Scientist: An exposed phenylalanine stands out on this target, a bacterial nucleotidyltransferase domain-containing protein, amid helical leucines and charged side chains. The target sequence is: MARDQVPKSVKREVRKLIKALESEKIRVERVILFGSYAKGEQRRYSDIDVAIVSPDFTGIRFEDNRRLLKVKLLLNSRIETHPYTPEDFADSPFVRDEILEYGIEIV

Our first template, a 73-residue minibinder, is: QKYNFSNEQYIKEIKYFLKSLGVDDELIKKVEDLAKKRKYSDGESFLKELDKIKKDNPDFSANELIELYLKQQ

Predicted complex (target, then binder):
Amino acid sequence: MARDQVPKSVKREVRKLIKALESEKIRVERVILFGSYAKGEQRRYSDIDVAIVSPDFTGIRFEDNRRLLKVKLLLNSRIETHPYTPEDFADSPFVRDEILEYGIEIV
Amino acid sequence: QKYNFSNEQYIKEIKYFLKSLGVDDELIKKVEDLAKKRKYSDGESFLKELDKIKKDNPDFSANELIELYLKQQ
Repeated sequence: MARDQVPKSVKREVRKLIKALESEKIRVERVILFGSYAKGEQRRYSDIDVAIVSPDFTGIRFEDNRRLLKVKLLLNSRIETHPYTPEDFADSPFVRDEILEYGIEIV
Repeated sequence: QKYNFSNEQYIKEIKYFLKSLGVDDELIKKVEDLAKKRKYSDGESFLKELDKIKKDNPDFSANELIELYLKQQ
């Protein structure tokens, strides 16, 4: 089995984000770490990129991102969040070619 | 048609959003006035700038976030 190389502190931050999302009535269906941290290519200032799949997102970027910013303010989080409805997640070439190809599923 | 209505709608939604974060009314007024002057095409550029500031300053309060946003304008 491939070994999980994600730092424990990053996993902890992501799990805190998940709890905060659910307390704000955003049901978390899937959470996938992607980008440099998923590939083990992170540098000092690399973003922690997290895809969040929820049926409670609208697919309207303004609406979904304002809810996420509120959650990140409550947590003092530096995570770069990428919201998806289940439908948009299923249909996205970026999801297929980057997130699912190289990502690490946390939930 | 949609473009113009979207701009006015986004200004309203920005005000509502900032109130929900507990941002001081004085700062909300300044953001609203700036948004009207600039005729924001959508709220997404506003949120992207706030998200960038928040990412760079993870312990900023909502008021500090808006203060820095306004200073950069």

Colleague: That is the target's Phe62. Every structure here, and every gain, loss or lack of change, is a computational estimate rather than a measurement.

Scientist: What happens with methionine in place of the binder's Glu44, which lies in helix 3 against the target's Arg61?

Colleague: The mutant is predicted to bind about as well, so the template stays. Methionine reaches the target's Phe62 and Asn65 as well as Arg61, without evident benefit.

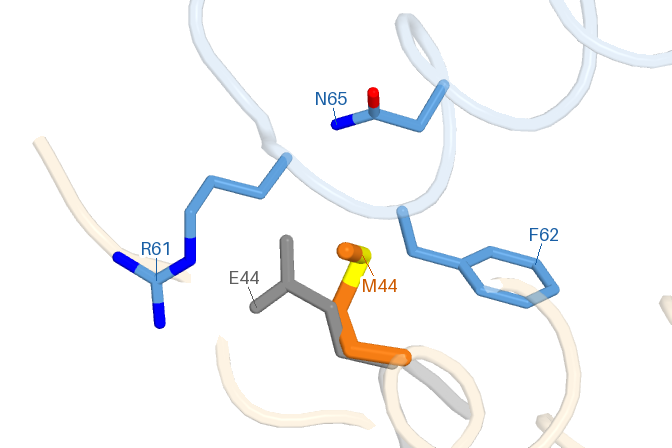
Methionine (orange) in place of Glu44 (gray), with target Arg61, Phe62 and Asn65 (blue). Here and below, any dashes link polar atoms that lie close in one sampled model; some don't hold up in repeat predictions, and the text doesn't count them.

Scientist: In binder helix 1, Glu13 touches the target's Phe62 and sits near its similarly charged Glu63. What about arginine in place of Glu13?

Colleague: It is predicted to bind worse. Reversing the charge looks sensible, but no reliable pose emerges, so the contacts cannot explain the loss.

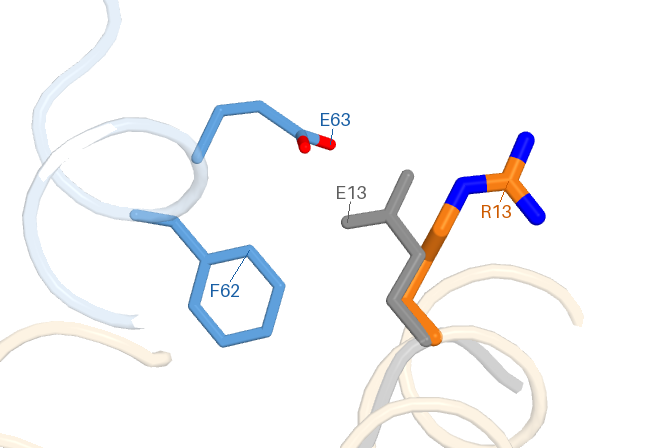
Arginine in place of Glu13, overlaid on the template pose, with target Phe62 and Glu63.

Scientist: And aspartate in place of Glu13, with proline in place of Lys55? That helix 3 lysine forms salt bridges with the target's Asp47 and Glu80.

Colleague: This mutant is predicted to bind far more weakly, and its placement is uncertain. Proline cannot make those bridges and may distort the helix, though aspartate could share the blame.

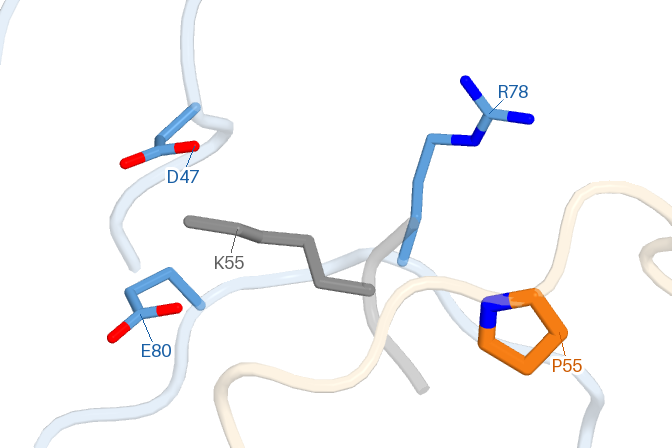
Proline in place of Lys55, overlaid on the template pose, with target Asp47, Arg78 and Glu80.

Scientist: Also in helix 3, take glutamine in place of Leu47 and glutamate in place of Lys54. The leucine meets target Phe62, Asn65 and Arg66, and the lysine meets Leu69 and Leu73.

Colleague: The pair is predicted to bind much worse, with no dependable pose. Polar groups probably suit that greasy surface poorly, but the two effects cannot be separated.

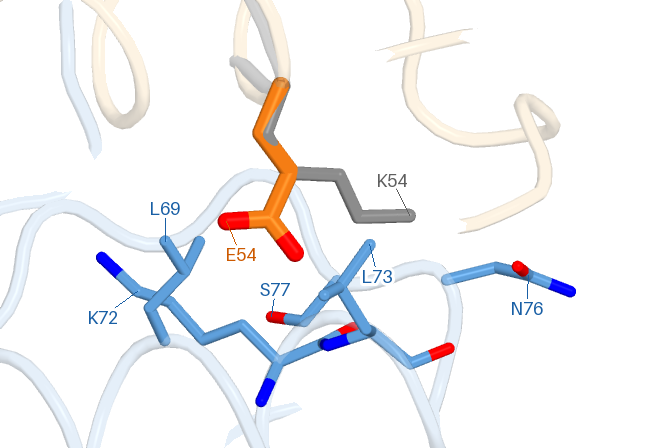
Glutamate in place of Lys54, overlaid on the template pose, with target Leu69, Lys72 and Leu73.

Scientist: How about alanine in place of Pro58, a binder loop residue resting on the target's Arg78?

Colleague: Predicted binding hardly changes, and we keep the starting template. Alanine only grazes target Asn76, Ser77 and Arg78, suggesting that the proline's contact matters little.

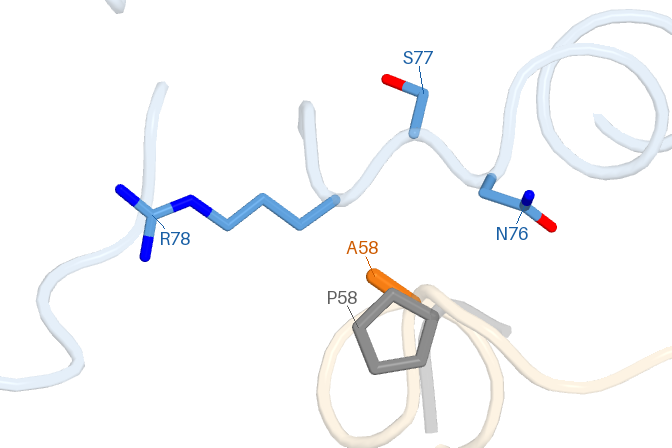
Alanine in place of Pro58, with target Asn76, Ser77 and Arg78.

Scientist: In binder helix 4, Ala62 just reaches the target's Leu73. What does leucine in place of Ala62 do?

Colleague: It is predicted to bind more tightly and becomes the template. Leucine settles against Leu73, plausibly burying more nonpolar surface. Elsewhere, binder Phe5, Phe17 and Leu21 gain contacts with target Glu63, Lys70 and Leu74, respectively, while binder Lys54, Lys55 and Pro58 lose their packing against Leu69, Asp47 and Arg78.

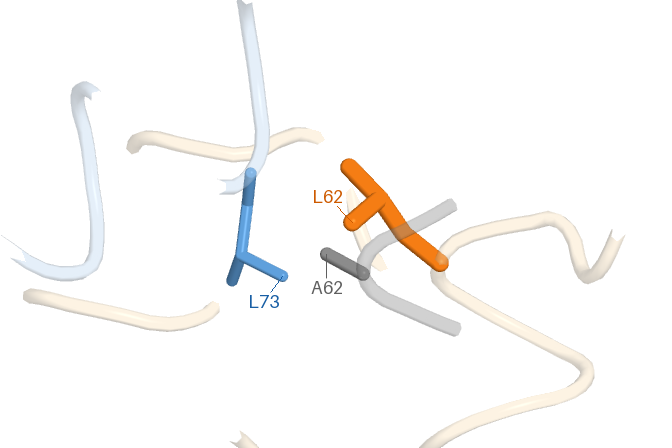
Leucine in place of Ala62, with target Leu73.

Scientist: So Leu21, in helix 1, now lies against target Lys70 and Leu74. What about tryptophan in place of Leu21?

Colleague: That one is predicted to bind far worse. Its pose is unreliable, but I suspect the double ring is too bulky for the space.

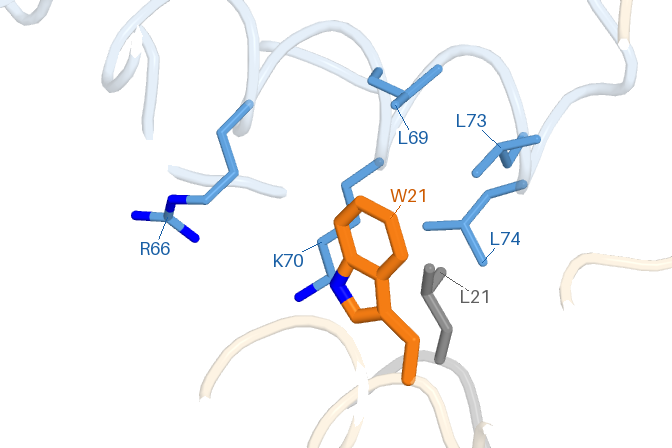
Tryptophan in place of Leu21, with target Arg66, Leu69, Lys70, Leu73 and Leu74.

Scientist: Consider methionine in place of Gln1 and glutamine in place of Glu44. The binder's first residue brushes target Ile60. Glu44 now touches target Arg61 and hydrogen-bonds to Asn65 and the Phe62 backbone.

Colleague: The mutant is predicted to bind more weakly. Met1 finds no lasting contact, and Gln44 holds only Asn65. Losing the backbone bond and the negative charge near Arg61 may matter, although neither mutation is isolated.

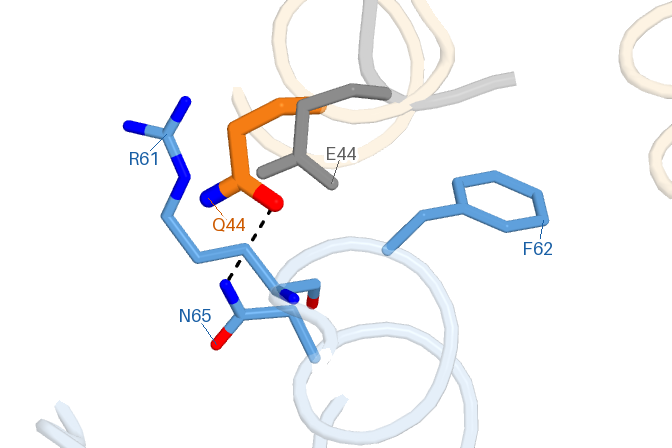
Glutamine in place of Glu44, with target Arg61, Phe62 and Asn65.

Scientist: And phenylalanine in place of Leu65, which skims the target's Leu73 from helix 4?

Colleague: It is predicted to bind much more weakly, with no trustworthy pose. So faint a contact hardly explains that; perhaps the ring upsets the packing between the binder's own helices.

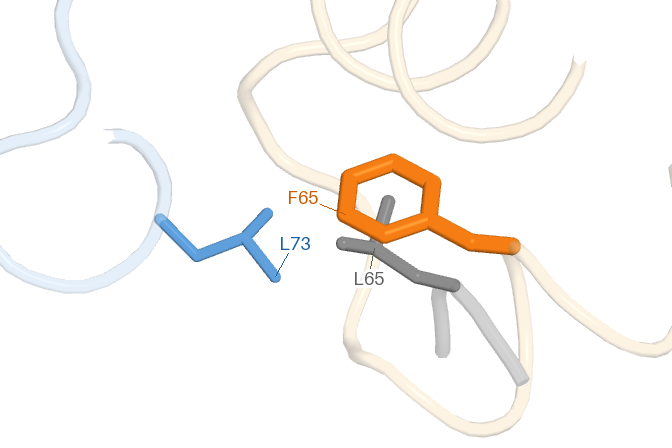
Phenylalanine in place of Leu65, with target Leu73.

Scientist: What of phenylalanine in place of Gln1, plus leucine in place of Pro58? Gln1 still brushes target Ile60, and the proline's backbone hydrogen-bonds to target Asn76.

Colleague: This combination is predicted to bind far worse and cannot be placed reliably. Alanine is tolerated at 58 in the starting design, so leucine's bulk seems a likelier problem than losing proline, but Phe1 could equally be responsible.

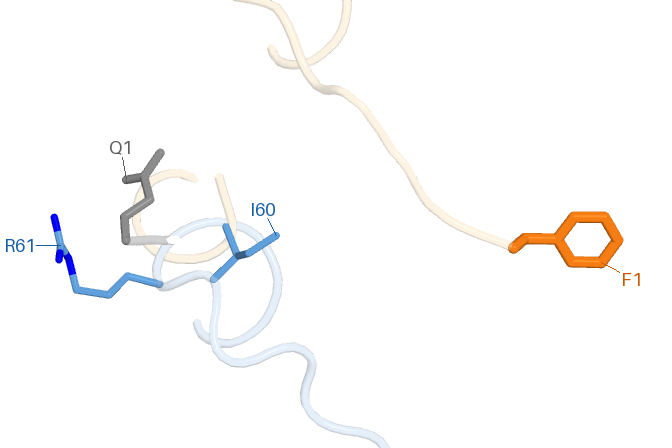
Phenylalanine in place of Gln1, overlaid on the template pose, with target Ile60 and Arg61.

Scientist: Suppose we have valine in place of the binder's Leu62, which leans on target Leu73.

Colleague: The mutant is predicted to bind about equally well, and leucine stays. Valine makes no steady target contact, and binder Leu21 loses target Leu74. Touching Leu73 may therefore be only part of leucine's advantage over alanine.

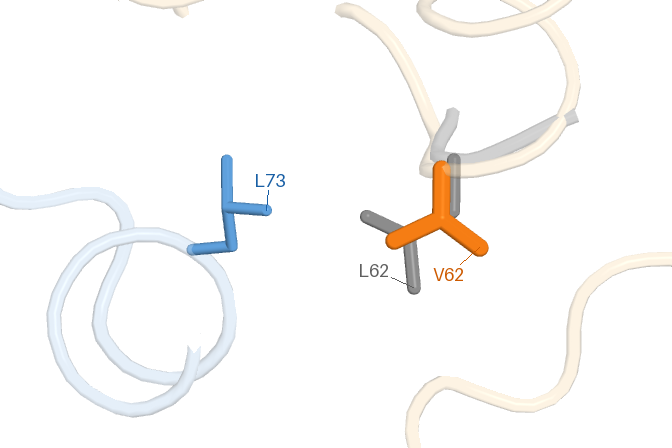
Valine in place of Leu62, with target Leu73.

Scientist: What about methionine in place of Glu44 on this template, where glutamate touches target Arg61 and hydrogen-bonds to Phe62 and Asn65?

Colleague: Here it is predicted to bind better, and Met44 joins Leu62 in the template. Methionine trades the hydrogen bonds for packing against all three residues, and binder Ile14 gains contact with target Phe62. Since the same mutation is neutral in the starting design, its value apparently depends on Leu62, perhaps through a shift in how the binder sits.

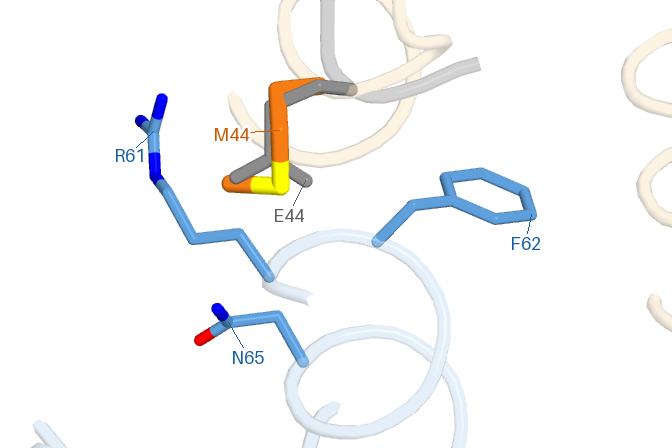
Methionine in place of Glu44, with target Arg61, Phe62 and Asn65.

Scientist: And tyrosine in place of Phe5, a binder loop residue lying against target Phe62 and Glu63?

Colleague: Predicted binding is much the same, so Phe5 remains. Tyrosine keeps both contacts and hydrogen-bonds to Glu63, but binder Ile14 loses Phe62, possibly offsetting the new bond.

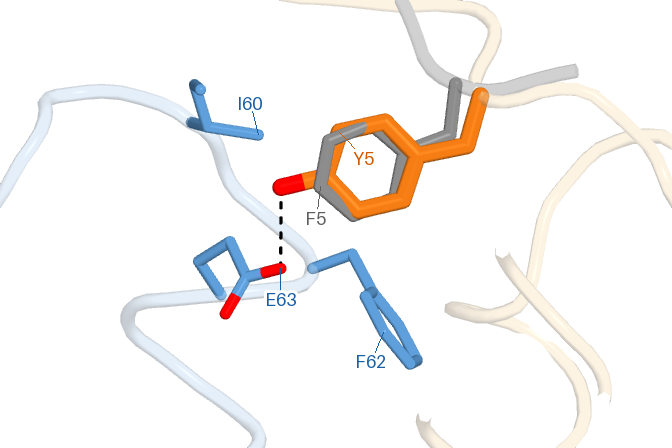
Tyrosine in place of Phe5, with target Ile60, Phe62 and Glu63.

Scientist: How does valine in place of Ile66 fare? That helix 4 residue has no consistent contact with the target.

Colleague: It is predicted to bind similarly, leaving the template unchanged. Valine also stays clear of the target, and the binder presumably tolerates losing a methyl group.

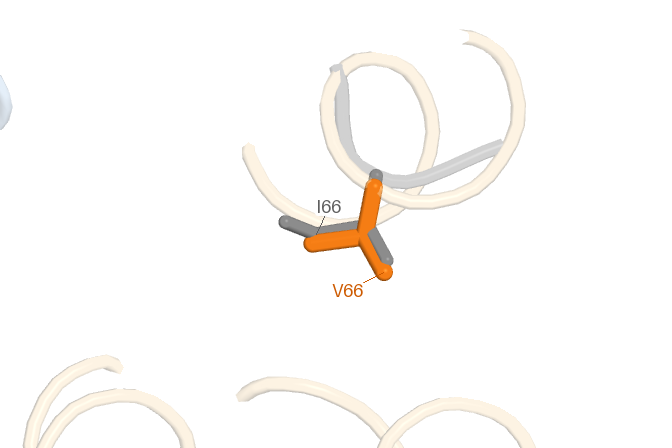
Valine in place of Ile66, with no target residue near enough to draw.

Scientist: What about glutamate in place of the binder's Leu21, beside target Lys70 and Leu74?

Colleague: That mutant is predicted to bind far more weakly, without a credible pose. Glutamate could in principle pair with lysine, but together with the tryptophan result, this suggests a need for a medium-sized nonpolar residue against Lys70's hydrocarbon stem.

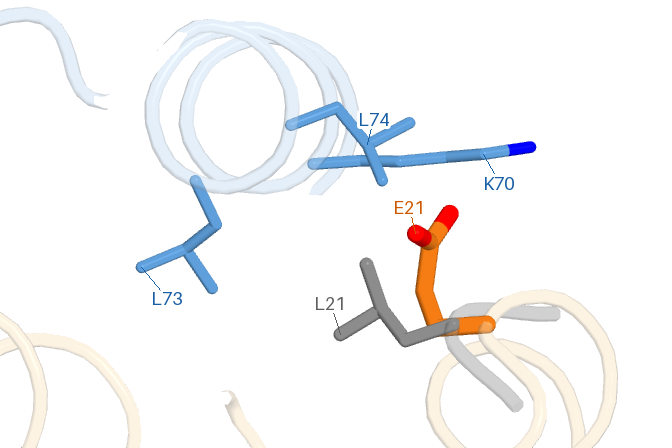
Glutamate in place of Leu21, overlaid on the template pose, with target Lys70, Leu73 and Leu74.

Scientist: In helix 1, take arginine in place of Glu13 with glutamate in place of Ser20. Glu13 touches target Phe62, sits near Glu63 and forms a salt bridge with Arg66, while Ser20 scarcely reaches target Lys70.

Colleague: The double mutant is predicted to bind more tightly, and both mutations enter the template. Arg13 keeps Phe62 and pairs with Glu63. Glu20 forms salt bridges with Arg66 and Lys70, despite the target's Glu24 nearby. Binder Phe5 gains target Ile60, while Leu21 loses Leu74. Arginine alone hurts the starting design, so Glu20 may compensate by taking over Arg66. However, the template differs and Glu20 never appears alone, so neither earns sole credit.

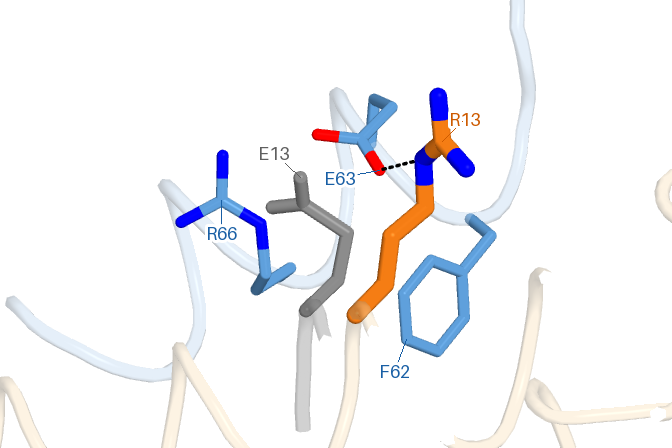
Arginine in place of Glu13, with target Phe62, Glu63 and Arg66.

Scientist: And histidine in place of Asn4, a binder loop residue with no stable hold on the target?

Colleague: There is little change in predicted binding, and Asn4 stays. Histidine finds no regular partner either, which is probably why.

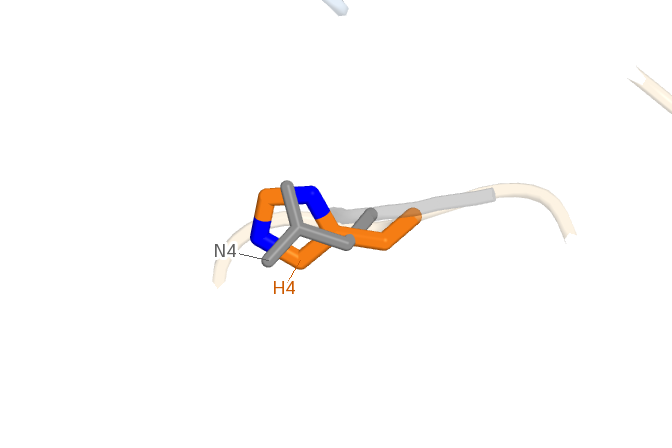
Histidine in place of Asn4, with no target residue near enough to draw.

Scientist: What happens with asparagine in place of Leu62, the helix 4 neighbour of target Leu73?

Colleague: It is predicted to bind much worse. The binder adopts a different pose, with Asn62 just grazing target Phe62. Alanine, valine and leucine are all nonpolar, so a polar amide may disrupt the packing that positions this helix.

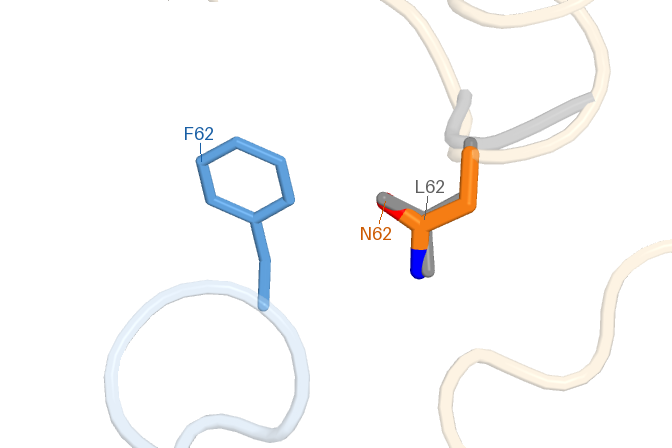
Asparagine in place of Leu62, with the template overlaid on the mutant's pose beside target Phe62.

Scientist: Which design comes out best overall?

Colleague: The template carrying Arg13, Glu20, Met44 and Leu62, which is predicted to bind far better than the start and has a confidently modelled interface. Its sequence is: QKYNFSNEQYIKRIKYFLKELGVDDELIKKVEDLAKKRKYSDGMSFLKELDKIKKDNPDFSLNELIELYLKQQ

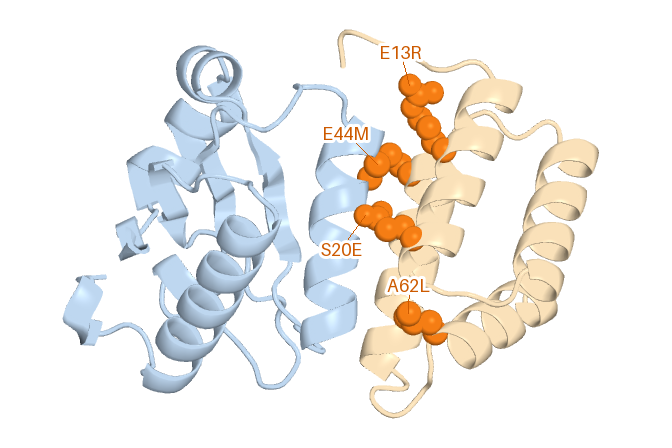
The final complex, with the target pale blue, the binder pale orange and the mutated side chains as orange spheres.

Scientist: So what does this target want from a binder?

Colleague: The predictions favor a nonpolar centre edged by complementary charges. The binder's Phe5, Tyr10, Ile14 and Leu47 gather around target Phe62, with Met44 against Arg61 and Asn65. Binder Phe17 covers target Arg66, Leu69 and Lys70, Leu21 meets Lys70, and Lys54 and Leu62 cover Leu73. Around these, binder Arg13 pairs with target Glu63, Glu20 with Arg66 and Lys70, Asp51 with Lys72, and Lys55 with Glu80, though many of these contacts are never tested singly.

They also favor keeping leucine at binder positions 21 and 65, an aliphatic residue at 62, and Arg13 together with Glu20. They argue against great bulk or negative charge at 21, an aromatic ring at 65 and a polar amide at 62. Less certainly, since the evidence comes from double mutants, they discourage a polar residue at 47, an acid at 54 and proline at 55.